Mutations in an antibody Fv against a Pseudomonadota aminotransferase domain

The starting design is an antibody Fv that sits against a largely helical face of its target, an aminotransferase class I/class II large domain-containing protein from Pseudomonadota. All structures and binding outcomes here are computed predictions, and none has been measured experimentally.

Target sequence: MYPPPPPPALAAATRSALAVARRETWRRAHLAELVARFRTGAERLGLPLMASATPIQPLLVGDAARAMTLGARLLEAGYWVTPIRPPTVPAGTARLRITLCATHTPAQVDGLLEALSRCWDEGE

Starting design: VH: QITLKESGPTLVKPTQTLTLTCTFSGFSFSTGKMVLSWIRQPPGKALEWLASIQWNYEKNYNPSLKSRLTVTKDTSKNQVVLTMTNMDPVDTATYYCARSFFDAFAYWGQGTLVTVSS VL: DIQMTQSPSSLSTSVGDRVTITCRASQDINDYLAWYQQKPGKAPKLLIYDADRLLSGVASRFSGSGSGTDFTFTISSLQPEDVATYFCQQMDDLPYTFGQGTKLEIK

Predicted starting complex, target first:
Amino acid sequence: MYPPPPPPALAAATRSALAVARRETWRRAHLAELVARFRTGAERLGLPLMASATPIQPLLVGDAARAMTLGARLLEAGYWVTPIRPPTVPAGTARLRITLCATHTPAQVDGLLEALSRCWDEGE
Amino acid sequence: QITLKESGPTLVKPTQTLTLTCTFSGFSFSTGKMVLSWIRQPPGKALEWLASIQWNYEKNYNPSLKSRLTVTKDTSKNQVVLTMTNMDPVDTATYYCARSFFDAFAYWGQGTLVTVSS
Amino acid sequence: DIQMTQSPSSLSTSVGDRVTITCRASQDINDYLAWYQQKPGKAPKLLIYDADRLLSGVASRFSGSGSGTDFTFTISSLQPEDVATYFCQQMDDLPYTFGQGTKLEIK
Repeated sequence: MYPPPPPPALAAATRSALAVARRETWRRAHLAELVARFRTGAERLGLPLMASATPIQPLLVGDAARAMTLGARLLEAGYWVTPIRPPTVPAGTARLRITLCATHTPAQVDGLLEALSRCWDEGE
Repeated sequence: QITLKESGPTLVKPTQTLTLTCTFSGFSFSTGKMVLSWIRQPPGKALEWLASIQWNYEKNYNPSLKSRLTVTKDTSKNQVVLTMTNMDPVDTATYYCARSFFDAFAYWGQGTLVTVSS
Repeated sequence: DIQMTQSPSSLSTSVGDRVTITCRASQDINDYLAWYQQKPGKAPKLLIYDADRLLSGVASRFSGSGSGTDFTFTISSLQPEDVATYFCQQMDDLPYTFGQGTKLEIK
């Protein structure tokens, strides 16, 4: 009796974890530092971050039209932010998807937080 | 665009009460940890923080002036009001309204000079 | 109250020179320090927060450093438009307090 093969998703997850462990230590550490910098700053600003341990940082907006307007203002300022709205998410839970990458700098994270602080208000 | 503008009297007699209004636009007290502050600068002297009102309407006052200061927000308007009692010639200063970014003052009104003399 | 002491009180130097201004806090304020520029008849302008973080749109010749009680503000190559008074402010504890300022002039 041969043991059954591992499921494909489990094998893929194991290889992905090994690949991350073999990547340049600097890139992994830098990206983690950028995520922490963003999350700490967003908490300090009182922004409604949703839970995420990944470079993809969802920011809860609620209203779909507001999410679209805010996303457009941030994109004009040069910040890669994607509004996610119904039907992709439930009504009333529209959000901004903020994606950080290892090519970003701490100054760019700070600038994003500054732009969020400037643009966040519901009243404009 | 965030804007702030101070308004009120430019001349006040000693012992009178000063009332200054900060009118702002481009933000509200709805979400975020937003803080609006009053800061003054006597001619040729350092800035002095007077008072703040936060997004949750919590208020903080400079302890040296606390008995003389009141800050309020008009819930129907984008306005914050500073009241300062028992004015004295040493209170002659430019009065600024400012909005914080973190605990620094990133957005300022143009300021209004208030002169206290008989 | 946290006392903020700046040095020097005034400075006169040439275009292109490196300018250094220091600020000392009367107690440990970690990195919670801001630097402002103020021109005559104008409101202060925030340049730097958290000791070393440059606000967007501020020229890269401006920088800050330090932590604890001793902080430094630097202009790497002075420009004519940098003539102003510069203030530090502690961001750590109420009441927020400011340095007395450093008046910068071009010779």

Numbering is sequential along each chain. Binder residues are marked VH or VL, and all others belong to the target.

In CDR-H3, VH F101 and VH F102 cover target L45 and the helical surface around it. In CDR-H1, VH K33 pairs its backbone with that of L45, and VH S28 makes a backbone hydrogen bond to D121. CDR-L2 adds salt bridges from VL D50 to R44 and from VL R53 to D110, while VL S56 hydrogen-bonds to E114.

Trial 1 makes the mutation VH S28→R, at the serine bonded to target D121. The variant ranks higher and becomes the best design so far. Arginine keeps the backbone bond, lies against D121 and E124, and forms a salt bridge with E124. Its length and positive charge probably suit this acidic end of the target.

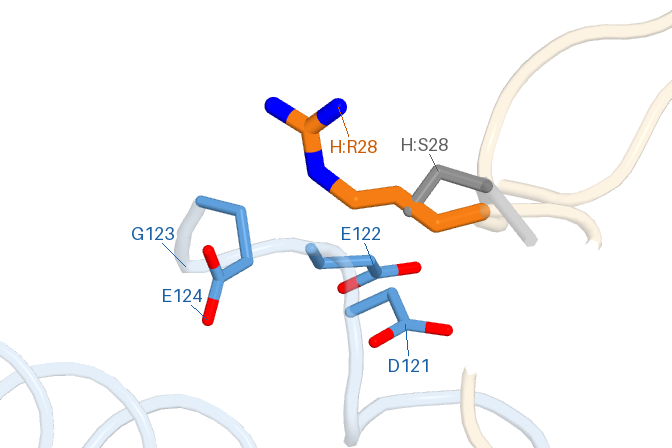
VH S28→R near target D121, E122, G123 and E124, with the old side chain gray, the new one orange and target residues blue. Dashes in these pictures mark polar contacts in a single prediction; the text follows the consensus of the predictions, so the two can differ.

Trial 2 tries VH R28→D, replacing the arginine that meets target D121 and E124. Predicted affinity is far lower, so arginine stays. The variant cannot be placed reliably on the target, plausibly because aspartate both loses the salt bridge and repels the two acids.

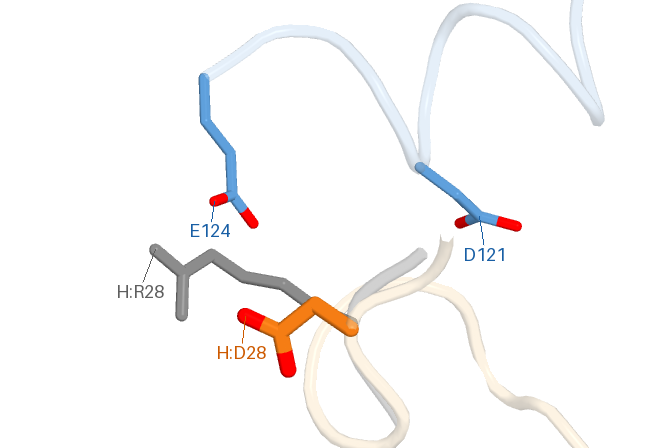
VH R28→D beside target D121 and E124.

Trial 3 combines VH R28→S, VH F102→L and VH D103→G. The arginine contacts target D121 and E124, the phenylalanine rests on G41, R44, L45 and L113, and the aspartate pairs with R44. The combination ranks far lower and is dropped. No dependable binding arrangement emerges. Removing two salt bridges and an aromatic ring together may be too much, though the cost of each is unknown.

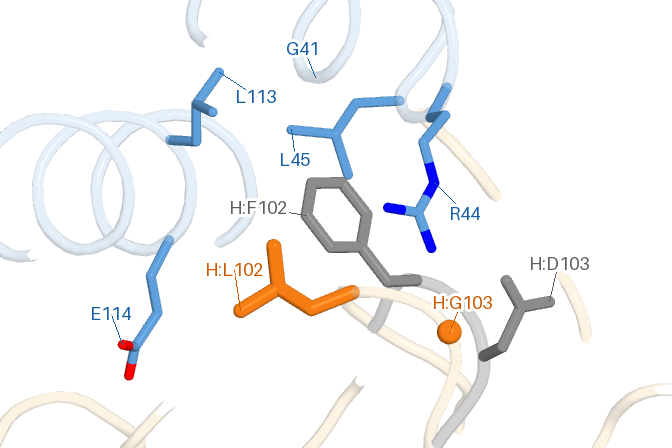
VH F102→L and VH D103→G overlaid on the earlier pose, with target G41, R44, L45, L113 and E114.

Trial 4 introduces VL Y49→K at a framework tyrosine that only grazes target D110. This is predicted to weaken binding greatly, and tyrosine is retained. The Fv's position becomes uncertain, which so light a contact does not explain. One possibility is that more positive charge is unwelcome near VL R53 and the target's R37 and R44.

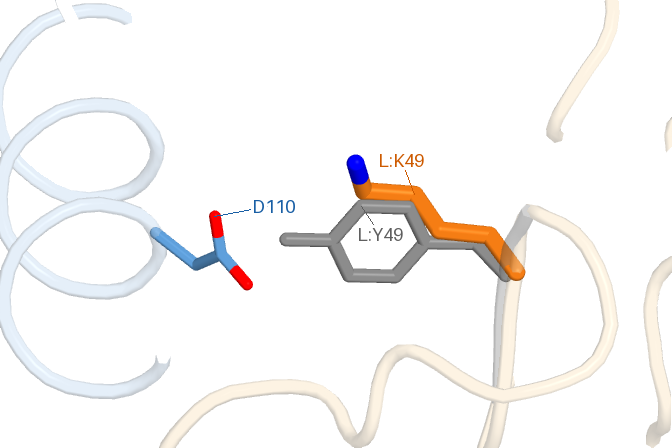
VL Y49→K overlaid on the earlier pose, beside target D110.

Trial 5 rewrites part of CDR-H3 with VH F101→Y, VH F102→I and VH D103→P. The first ring lies on target L45, L113, E114 and S117, the second on G41, R44, L45 and L113, and the aspartate bridges to R44. The variant is predicted to bind much more weakly and is discarded. Its contacts cannot be read with confidence. An added hydroxyl, a branched side chain and a backbone-restricting proline could each disturb the loop's fit.

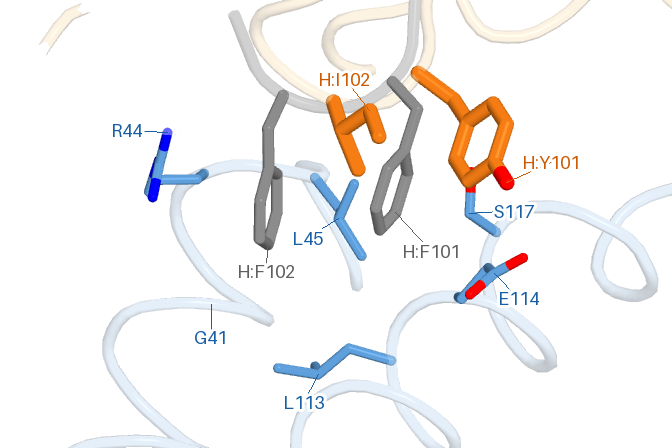
VH F101→Y and VH F102→I overlaid on the earlier pose, with target G41, R44, L45, L113, E114 and S117.

Trial 6 tests VL R53→Q. This arginine forms a salt bridge with target D110 but also sits near the like charges of R37 and R44. The modelled interface deteriorates sharply, and arginine remains. With glutamine the Fv has no well-defined placement, suggesting that the bridge is worth more than relief from nearby repulsion.

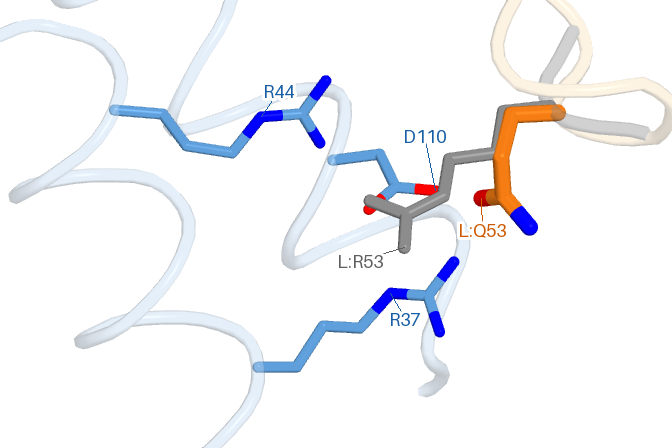
VL R53→Q overlaid on the earlier pose, among target R37, R44 and D110.

Trial 7 brings together VH M34→R, VH R99→H and VL M91→H. Neither methionine has a steady target contact, and the arginine only brushes S117. Predicted affinity is higher, and all three mutations are carried forward. VH R34 now forms a salt bridge with D121 and a hydrogen bond to the backbone of S117. VH H99 has no lasting contact, and VL H91 just reaches R44. Elsewhere, VH I2 leaves R118 and VH D103 loses its bridge to R44. The new arginine is the likeliest source of the gain, but it is not tested alone.

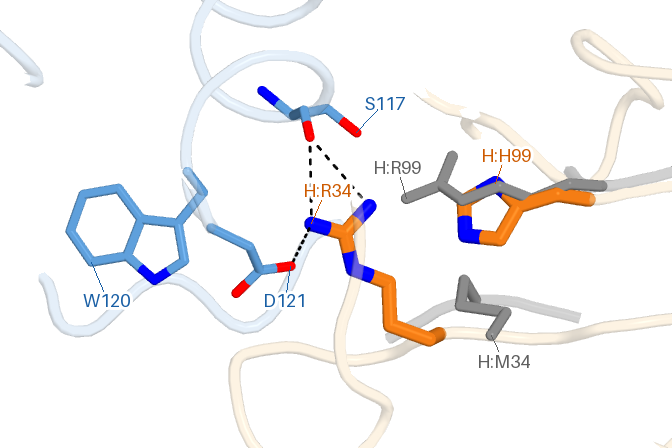
VH M34→R and VH R99→H near target S117, W120 and D121.

Trial 8 makes VH T31→R, VH G32→R and VL R53→G. Beforehand, the threonine hydrogen-bonds to target D121, the glycine skims L45 and G46, and the arginine pairs with D110. This design ranks far lower and is set aside. VH R31 gains a salt bridge to E124 and a backbone bond to W120, but approaches the positive R66. VH R32 bonds to L45 and S117 and lies along G46, L47 and W120. Meanwhile, the D110 bridge disappears and VH R34 loses its bond to the S117 backbone. Those losses and the repulsion may outweigh the added contacts.

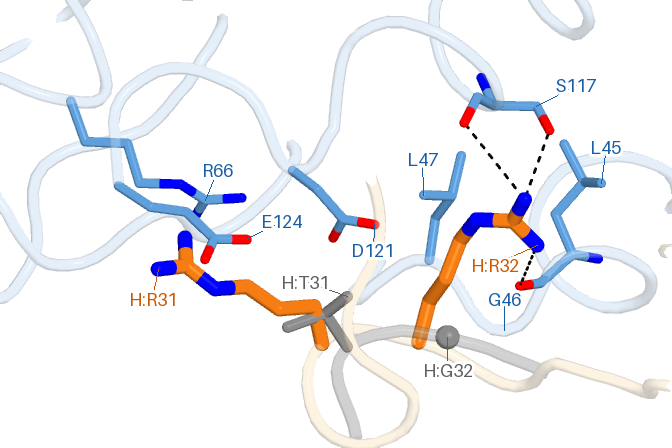
VH T31→R and VH G32→R with target L45, G46, L47, R66, S117, D121 and E124.

Trial 9 combines VH T31→S, VH A106→L and VL L55→V. The threonine bonds to target D121, the alanine has no steady contact, and the leucine rests against E114. The modelled interface improves, making this the best design so far. Serine preserves the D121 bond, VH L106 settles onto E114 as VL V55 largely withdraws, and VH R34 gains another hydrogen bond to S117. The gain may reflect a better fit around E114 and S117, though no single mutation can be credited.

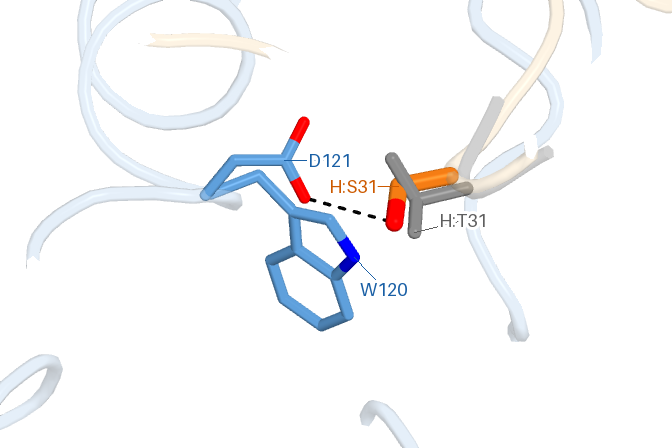
VH T31→S beside target W120 and D121.

Trial 10 reverses a charge with VL R53→E, where arginine lies against target D110 and bridges to it, close to R37 and R44. Predicted affinity is much lower, so the mutation is not kept. Glutamate finds a salt bridge with R37 but faces the negative D110. New hydrogen bonds appear elsewhere, to E43, D110 and E114, yet VH F101 comes away from L113 and S117, and VL S56 loses its backbone bond to E114. As with glutamine and glycine, giving up the D110 bridge seems to unsettle the wider interface.

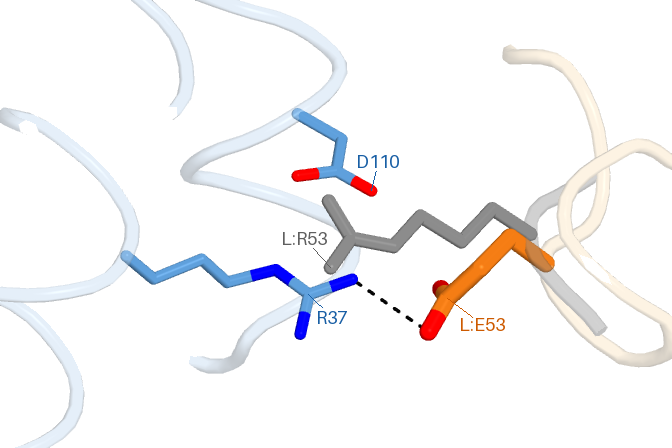
VL R53→E near target R37 and D110.

Trial 11 tries VL H91→T, at a histidine in marginal contact with target R44. Predicted binding is essentially unchanged, and histidine stays. Threonine makes no steady contact, so that slight touch probably contributes little.

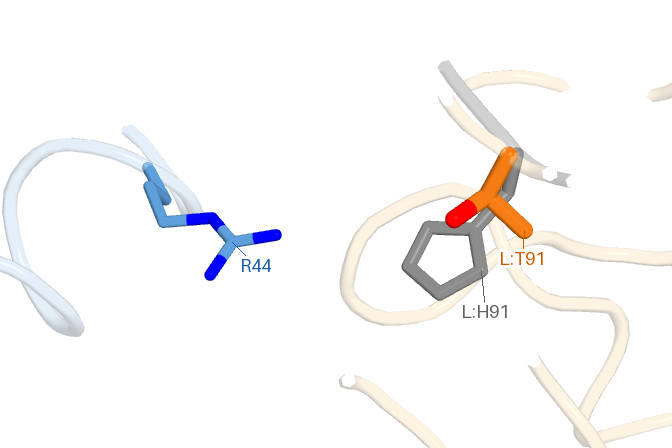
VL H91→T beside target R44.

Trial 12 joins VH R28→T, VH F102→P and VL Y49→F. The arginine engages target D121 and E124, the phenylalanine covers G41, R44 and L45, and the tyrosine lightly meets D110. Together they are predicted to weaken binding severely, and none is adopted. The complex has no reliable geometry. Losing the E124 bridge and constraining CDR-H3 with proline are plausible causes, and the missing tyrosine hydroxyl may also matter.

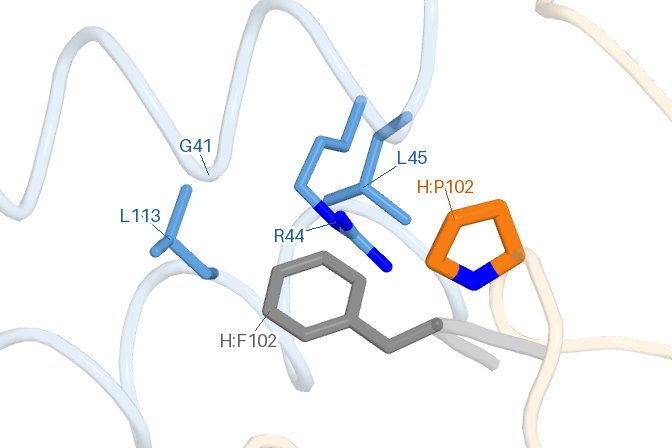
VH F102→P with target G41, R44, L45 and L113.

Trial 13 makes VH S31→G, VH Y57→D and VH F102→L. The serine bonds to target D121, the tyrosine has no regular contact, and the phenylalanine sits on G41, R44 and L45. The variant ranks about level with the best design so far, which stays in place. Leucine still covers R44 and L45, glycine gives up the D121 bond, and aspartate makes no steady contact. VH S30 gains a bond to E124 and VH I2 returns to R118, while VH R28 loses its packing against D121 and VH R34 loses a bond to S117. Leucine appears to be an adequate hydrophobic substitute here, although gains and losses may be cancelling.

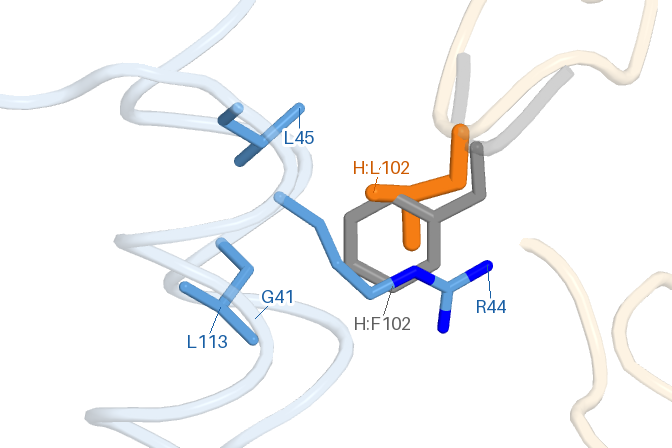
VH F102→L with target G41, R44, L45 and L113.

Trial 14 combines VH G26→S, VH K33→L and VH F101→Y. The glycine grazes target R118 and D121, the lysine lies on L45 and G46 with a backbone bond to L45, and the phenylalanine contacts L45, L113, E114 and S117. The result is predicted to bind far more weakly and is not retained. Its placement is too uncertain to assign contacts. Tyrosine at VH 101 also appears in trial 5, so a hydroxyl may be poorly accommodated beside the target's leucines, but neither trial isolates it.

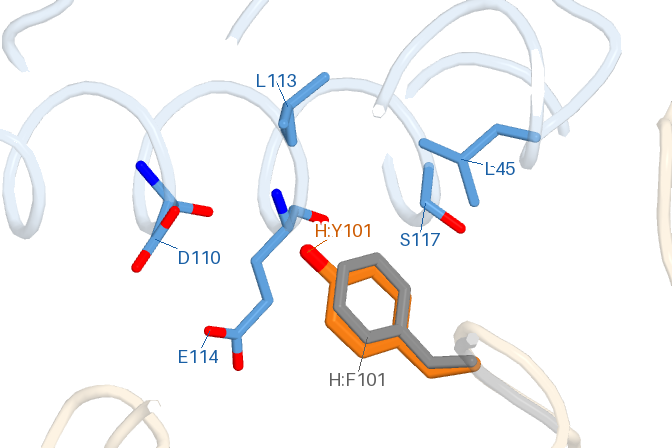
VH F101→Y with target L45, D110, L113, E114 and S117.

The best design overall comes from trial 9. It ranks far higher than the start and has a confidently predicted interface. It carries VH S28→R, VH T31→S, VH M34→R, VH R99→H, VH A106→L, VL L55→V and VL M91→H.

Final design: VH: QITLKESGPTLVKPTQTLTLTCTFSGFRFSSGKRVLSWIRQPPGKALEWLASIQWNYEKNYNPSLKSRLTVTKDTSKNQVVLTMTNMDPVDTATYYCAHSFFDAFLYWGQGTLVTVSS VL: DIQMTQSPSSLSTSVGDRVTITCRASQDINDYLAWYQQKPGKAPKLLIYDADRLVSGVASRFSGSGSGTDFTFTISSLQPEDVATYFCQQHDDLPYTFGQGTKLEIK

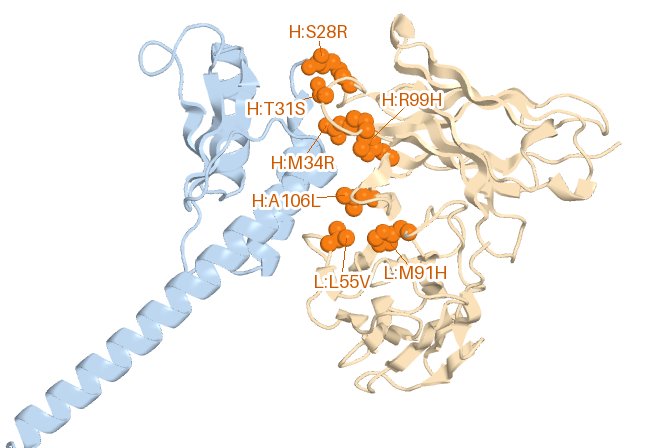
The whole final complex, with the target pale blue, the binder pale orange and side chains that differ from the start as orange spheres.

The predictions favor a hydrophobic center flanked by arginines that reach the target's acids. At the center, phenylalanines at VH 101 and VH 102 cover the surface around L45, with leucine a possible alternative at VH 102. On the flanks, the clearest preferences are for arginine at VH 28, facing E124, and at VL 53, facing D110. Arginine at VH 34, for D121 and S117, and leucine at VH 106, for E114, are favored as parts of combinations. The VH K33 backbone bond to L45, the VL D50 bridge to R44 and the VL S56 bonds to E114 complete the modelled interface, while VL 91 accepts histidine or threonine.

The predictions argue against acidic side chains at VH 28 or VL 53, loss of the D110 bridge, and lysine at VL 49. Tyrosine at VH 101 and proline at VH 102 or VH 103 also call for caution, though that evidence comes only from combined mutations. Extra contacts do not necessarily raise predicted affinity when established ones are given up alongside them.